# Editing an antibody against a bacterial DUF2795 protein

The target is a bacterial DUF2795 domain-containing protein: MTRGLGGNSPANVQKYLSGVGYPADKQDLIEAARRNDAPDEVMQTIRKLPEDHYGGPQDVMKGYGEIE

The starting antibody Fv, numbered sequentially along each chain, is: VH: EVQLLESGGGLVQPGGSLRLSCAASGFTFSNHQMSWVRQAPGKGLEWVSSITSRLGLTYYADSVKGRFTISRDNSKNTLYLQMNSLRAEDTAVYYCARFPKSSSDSPDGRGVWGQGTTVTVSS VL: QAVLTQPASLSASPGASASLTCTLRSGFSERINYVYWYQQKPGSPPQYLLRYRSDSNKQQGSGVPSRFSGSKDASANAGILLISGLQSEDEADYYCMIRLGMGWVFGGGTKLTVL

Structure prediction before any mutation:
Amino acid sequence: MTRGLGGNSPANVQKYLSGVGYPADKQDLIEAARRNDAPDEVMQTIRKLPEDHYGGPQDVMKGYGEIE
Amino acid sequence: EVQLLESGGGLVQPGGSLRLSCAASGFTFSNHQMSWVRQAPGKGLEWVSSITSRLGLTYYADSVKGRFTISRDNSKNTLYLQMNSLRAEDTAVYYCARFPKSSSDSPDGRGVWGQGTTVTVSS
Amino acid sequence: QAVLTQPASLSASPGASASLTCTLRSGFSERINYVYWYQQKPGSPPQYLLRYRSDSNKQQGSGVPSRFSGSKDASANAGILLISGLQSEDEADYYCMIRLGMGWVFGGGTKLTVL
């Protein structure tokens, strides 16, 4: 819940991952967010994701739960 | 020094079970995906299974799905492979491996292998 | 043959170069992305050599000399390991590895002989 405030909410971060082809590594997520003009706060959230690879958006959603 | 040390191999009959362990040291185990790779006598390398660092998501080669279970205990820096319903074709040296990270240039993103433990499935 | 094909053997003279290929089988929609290379000597576990995606995204393994390098042949959907200035200790088996889906695939390996 506290993680969802402002531009860092999982739902908001996921908007900037539109167009990602899964399975994806973290670099693919970073590149997609950049193409979608993600602000720095969103980029930092993506970089803090715990895994190197993700099988789909559901796995990325679980990853946000392990940040901080 | 980064180390991976496997144990738990041995001789087992077809249909039997074994549990392999891999003790990790010299790096932050909980930040790395971990894998098992096997090598049958005189053959090449075959990926068996992987488990993600913190989410605990598991993946298996088709040849072992439903028979093998990978797990980890990050508090003990230990990786496990539970092998059930063993077959003669499961005979191999089993390596614990940390595969390289694709998203990091840091030294702790480099690949590391253990020495392996031998599993022999024979009547 | 497997998803990922390597020549079974290759020979080269000391001081020469060896180029080891790793080809993803046709019929896959995926293109080779990151290619990982390992060296294995008889009686020993594999050792990580390097990974390669592009000249701006690559990593040398710990203690691996710069005469080992990676590249790709995009038209052949292949990774390449180049070993220059071959030395007798480079005689070994060499494996490539890629990620495919959420799993991993090794090539069949190339035995490099240095004579």

All structures and binding effects here are computed rather than measured.

## The heavy loops and neighboring light loops

Q: Heavy T52, in CDR-H2, rests against target E51. Does heavy T52H give better predicted affinity than the starting design, which serves as the reference?

A: No, predicted affinity is about equal, and the edit is not kept. Histidine still meets target E51 and adds a hydrogen bond to the backbone of target H53. The cost of burying a polar ring may offset that bond.

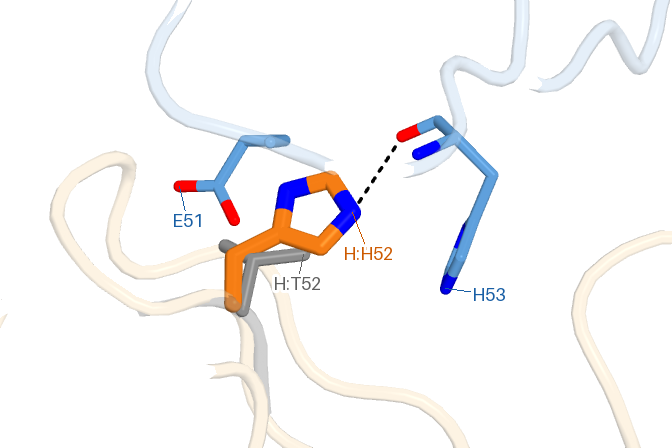
Heavy T52H beside target E51 and H53, with the old side chain gray, the new one orange and target residues blue. These views use one predicted model apiece and draw its polar contacts as dashes; the discussion ignores those that don't recur across predictions.

Q: Heavy S102, in CDR-H3, hydrogen-bonds to target D25, D52 and H53. True or false: the heavy S102Y variant is predicted to bind less tightly than the reference.

A: True, it is predicted to bind far less tightly, and serine stays. No reliable bound structure emerges. Tyrosine also has a hydroxyl, but its ring probably carries that group beyond serine's partners and crowds the site.

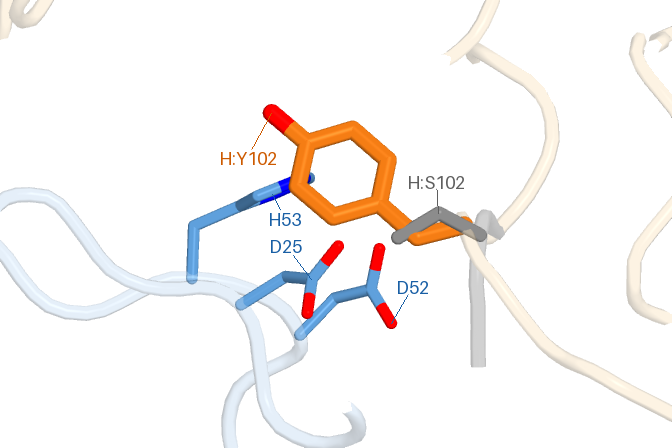
Heavy S102Y laid onto the reference pose, with target D25, D52 and H53.

Q: Light N33, in CDR-L1, grazes target D25, and light G101, in CDR-L3, brushes target P23. Were the binder to carry light N33T + light G101S, how would it be expected to fare?

A: Likely far worse than the reference, so neither edit is kept. The variant's placement is uncertain, and such faint original contacts do not explain the loss.

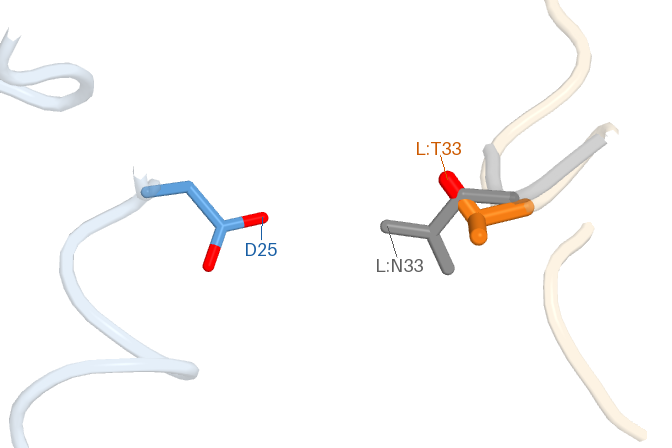
Light N33T overlaid on the reference pose, near target D25.

Q: In CDR-H3, heavy K101 lies against target D52, while heavy S102 bonds to target D25, D52 and H53. Does heavy K101S + heavy S102R leave predicted binding unchanged?

A: No, predicted binding drops sharply, and the pair is discarded. There is no trustworthy structure to inspect. Arginine might seem suited to the aspartates, but it may be too long here, or the loss of lysine may matter.

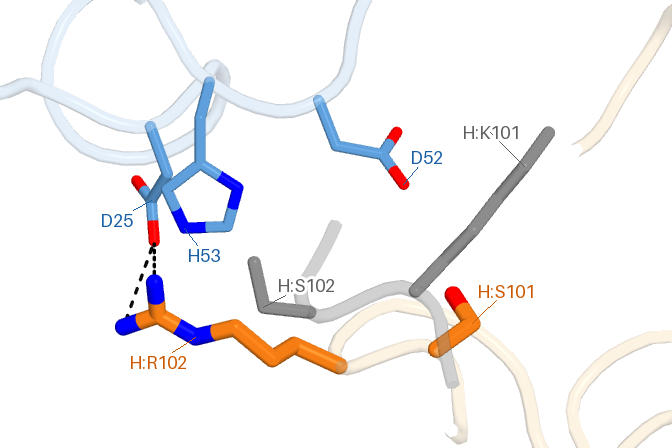
Heavy K101S + heavy S102R with target D25, D52 and H53.

Q: In CDR-H2, heavy S53 hydrogen-bonds to target E51 and the backbone of target P50. Heavy L55 nestles against target E51, K62 and G63. Would heavy S53H + heavy L55H tighten or loosen the modelled grip?

A: Loosen it greatly, by prediction, so the reference stands. The variant cannot be placed with confidence. One imidazole ring may crowd the serine's site and the other may pack less well than leucine, but the trial does not separate them.

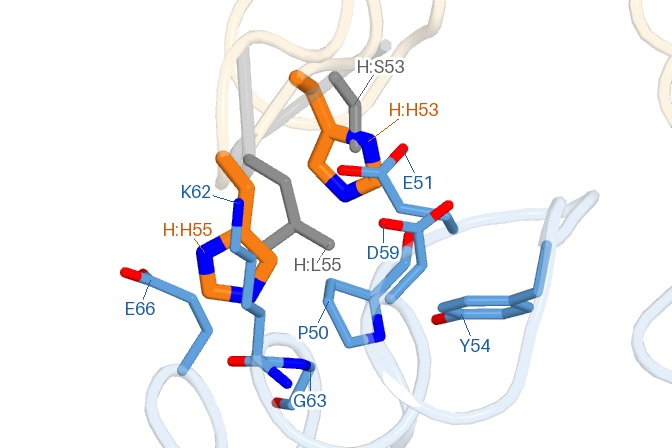
Heavy S53H + heavy L55H laid onto the reference pose, with target residues including P50, E51, K62 and G63.

Q: Heavy S102 bonds to target D25, D52 and H53, and light R53, in CDR-L2, forms a salt bridge with target E31. Does the heavy S102G + light R53L variant retain less predicted affinity than the reference?

A: Yes, it is predicted to retain far less, and both edits are dropped. Its contacts cannot be read reliably. The pair removes a hydroxyl and a positive charge facing acidic residues, and either loss could be responsible.

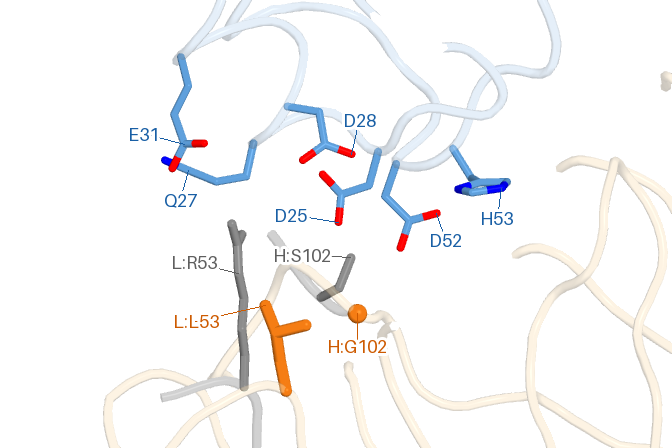
Heavy S102G + light R53L with target D25, Q27, D28, E31, D52 and H53.

## CDR-H2 around target E51

Q: Heavy S53 bonds to target P50 and E51. Does heavy S53D give better predicted affinity than the reference has?

A: No, predicted affinity is much poorer, so serine remains. No convincing complex results. Aspartate cannot donate a side-chain hydrogen bond as serine does, and its charge probably repels target E51 and nearby D52.

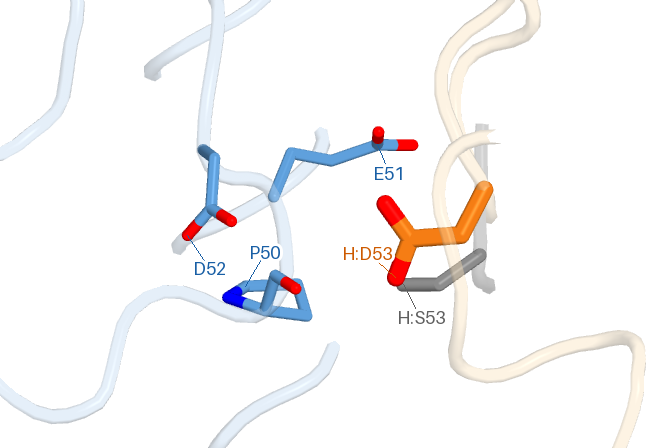
Heavy S53D beside target P50, E51 and D52.

Q: Next to heavy S53 and its bonds to target P50 and E51, heavy R54 leans on that proline and binds the glutamate through its backbone. True or false: heavy S53Y + heavy R54H is predicted to bind less tightly than the reference.

A: True, computed binding is far weaker, and the pair is set aside. The bound arrangement is unresolved. Tyrosine may be too bulky, consistent with the histidine variant at heavy position 53, though losing arginine could also contribute.

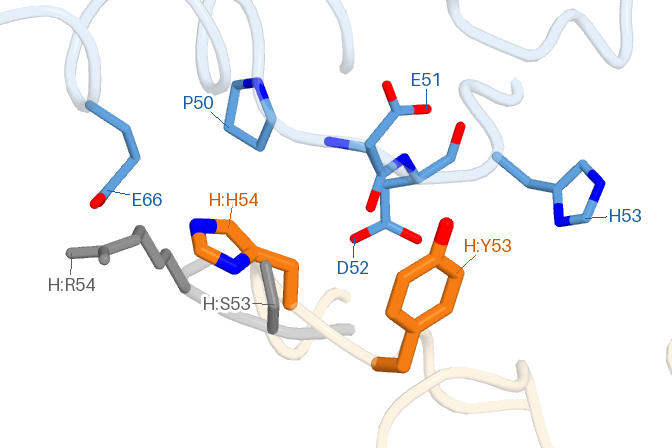
Heavy S53Y + heavy R54H with target P50, E51, D52, H53 and E66.

Q: Heavy L55 sits against target E51, K62 and G63, and its backbone bonds to the glutamate. Were the binder to carry heavy L55N, how would its predicted binding fare?

A: Likely far worse than the reference, so leucine stays. The model gives no dependable pose. Asparagine is similar in size but polar, which suggests this spot favors a nonpolar surface against the carbon stretches of the target's side chains.

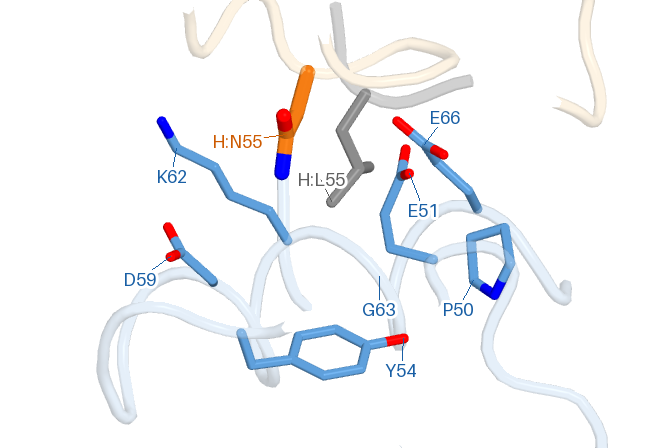
Heavy L55N among target P50, E51, Y54, D59, K62, G63 and E66.

## Packing by CDR-L3 and CDR-H2

Q: Light M102, in CDR-L3, lies across target P23, H53, Y54 and G55. Does light M102F leave predicted binding unchanged?

A: No, predicted binding falls steeply, and methionine is retained. The new contacts are uncertain. Both residues are hydrophobic, so shape is the likelier cause: a flexible chain can follow a surface that a rigid ring cannot.

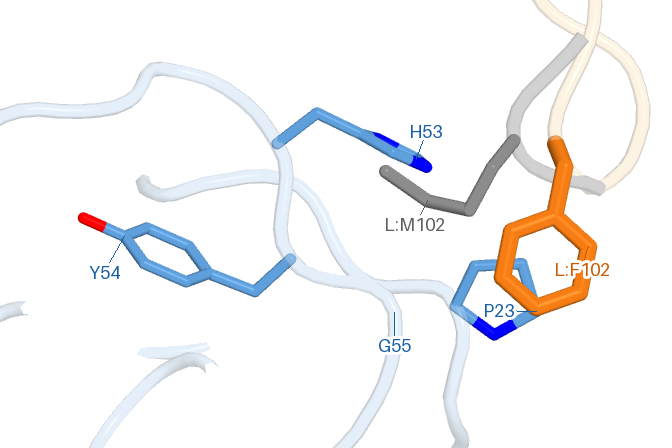
Light M102F with target P23, H53, Y54 and G55.

Q: Heavy T52 touches target E51. Would heavy T52S tighten or loosen the predicted grip?

A: Tighten it, in the model, and this variant becomes the reference. Serine keeps the contact with target E51. Heavy R54 gains a hydrogen bond to the backbone of target E66, while heavy L55 loses its backbone bond to target E51. Removing a methyl group may let the loop settle more favorably.

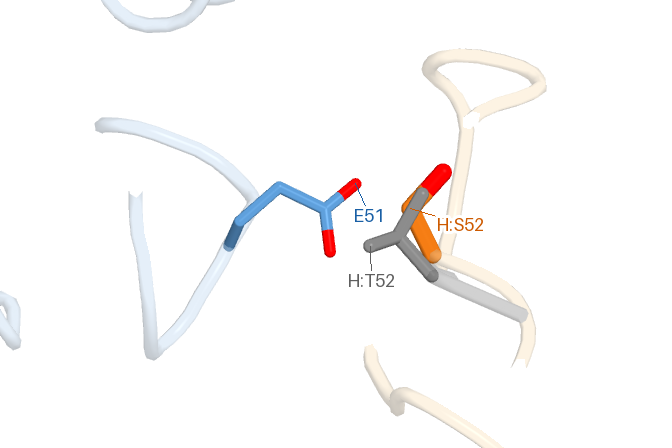
Heavy T52S beside target E51.

## The acidic patch at target D25 and its surroundings

Q: In the new reference, light Y34 of CDR-L1 only skims target D25 and Q27. Does the light Y34T variant retain less predicted affinity?

A: No, it is predicted to hold more, and the edit joins heavy T52S in the reference. Threonine itself hardly reaches target D25. However, light N33 gains a hydrogen bond to target D28, light R53 gains a salt bridge to target D25, and heavy L55 recovers its backbone bond to target E51. Heavy R54 and L55 lose packing with target E66, as does light M102 with target Y54. Removing the ring plausibly lets neighboring residues approach the acidic patch.

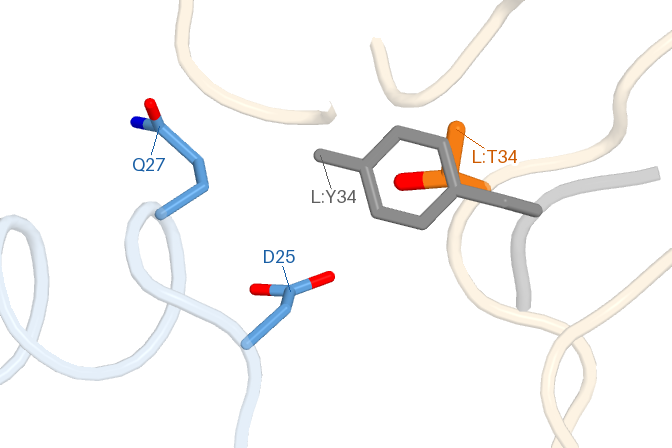
Light Y34T near target D25 and Q27.

Q: Light R53 now forms salt bridges with target D25, D28 and E31 and rests on target Q27. Does light R53K give better predicted affinity than the reference has?

A: No, predicted affinity is poorer, and arginine stays. Lysine bridges only to target D28. Light N33 and light N57 lose their hydrogen bonds to target D28 and Q27, respectively, and added heavy-chain contacts apparently do not compensate. Charge alone seems insufficient, perhaps because arginine's broad guanidinium group can span several carboxylates.

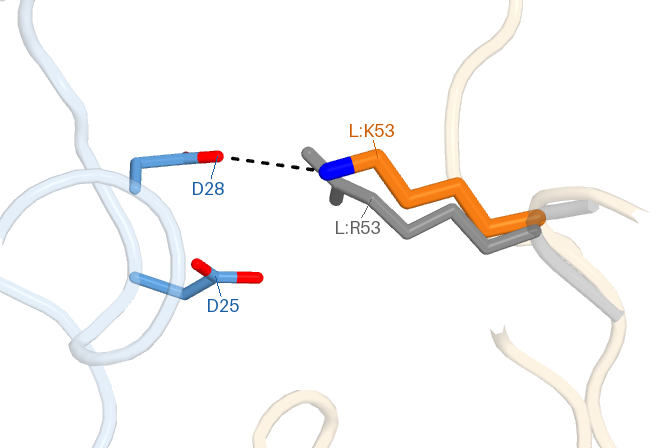
Light R53K with target D25 and D28, the reference laid onto the variant's pose.

Q: Heavy S52 touches target E51, and light R53 engages target D25, Q27, D28 and E31. True or false: heavy S52Y + light R53N is predicted to bind less tightly than the reference.

A: True, modelled binding is much weaker, and neither edit is kept. Tyrosine still meets target E51 and adds packing and hydrogen bonds with target H53. Asparagine makes no lasting target contact, and light N33 loses its bond to target D28. Given the lysine result, the missing salt bridges are a likely cause, although tyrosine may share the blame.

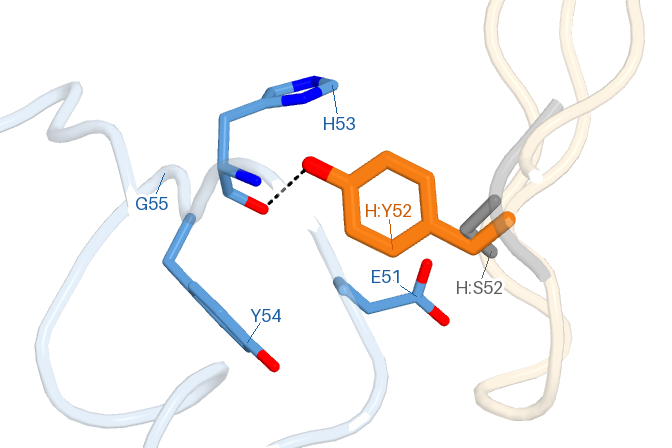
Heavy S52Y with target E51, H53, Y54 and G55.

Q: Heavy Q33, in CDR-H1, has no consistent target contact, while heavy S102 now bonds to target D25 and D52. Were the binder to carry heavy Q33E + heavy S102T, how would it be expected to fare?

A: Likely better than the reference, and both edits are carried forward. Glutamate just brushes target H53. Threonine keeps the hydrogen bond to target D25 and the backbone bond to target D52, but not the side-chain bond to the latter. Heavy R54 and L55 regain packing with target E66, and light M102 with target Y54, while light G101 loses a backbone bond to target H53. A small hydroxyl side chain probably preserves the fit, but neither edit can be credited alone.

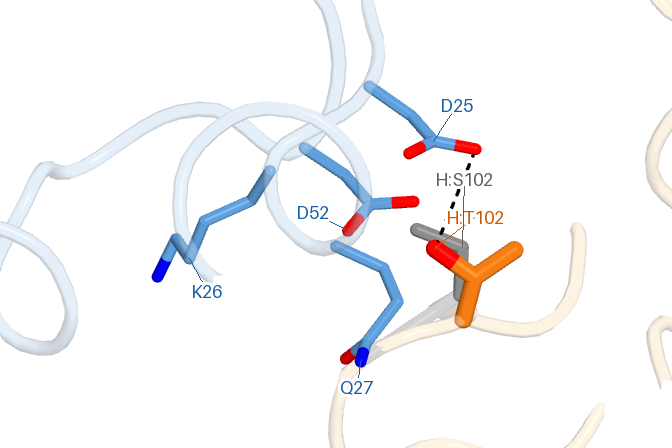
Heavy S102T with target D25, K26, Q27 and D52.

## The whole interface

The best design carries heavy Q33E + heavy T52S + heavy S102T + light Y34T. It is predicted to bind far better than the start, with moderate confidence in the modelled interface.

Its sequence is: VH: EVQLLESGGGLVQPGGSLRLSCAASGFTFSNHEMSWVRQAPGKGLEWVSSISSRLGLTYYADSVKGRFTISRDNSKNTLYLQMNSLRAEDTAVYYCARFPKTSSDSPDGRGVWGQGTTVTVSS VL: QAVLTQPASLSASPGASASLTCTLRSGFSERINTVYWYQQKPGSPPQYLLRYRSDSNKQQGSGVPSRFSGSKDASANAGILLISGLQSEDEADYYCMIRLGMGWVFGGGTKLTVL

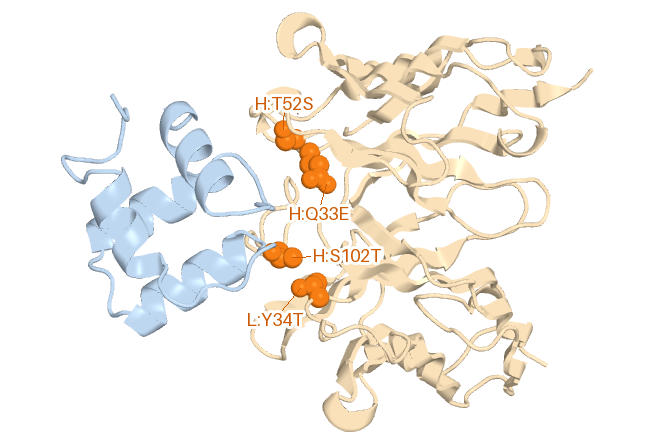
The final complex, with the target pale blue, the binder pale orange and side chains that differ from the start as orange spheres.

The predictions favor a binder that meets this acidic surface with compact hydrogen-bond donors and a well-placed positive charge. That means serine at heavy 53 for target P50 and E51, threonine or serine at heavy 102 for target D25 and D52, and arginine at light 53 for target D25, D28 and E31. For packing, they favor leucine at heavy 55 and flexible methionine at light 102. Smaller residues at heavy 52 and light 34 appear to help their neighbors engage.

They argue against negative charge at heavy 53, a polar amide at heavy 55, an aromatic ring at heavy 102 or light 102, and even lysine in place of light R53. Bulk at heavy 53 also looks best avoided, though that evidence comes only from paired edits.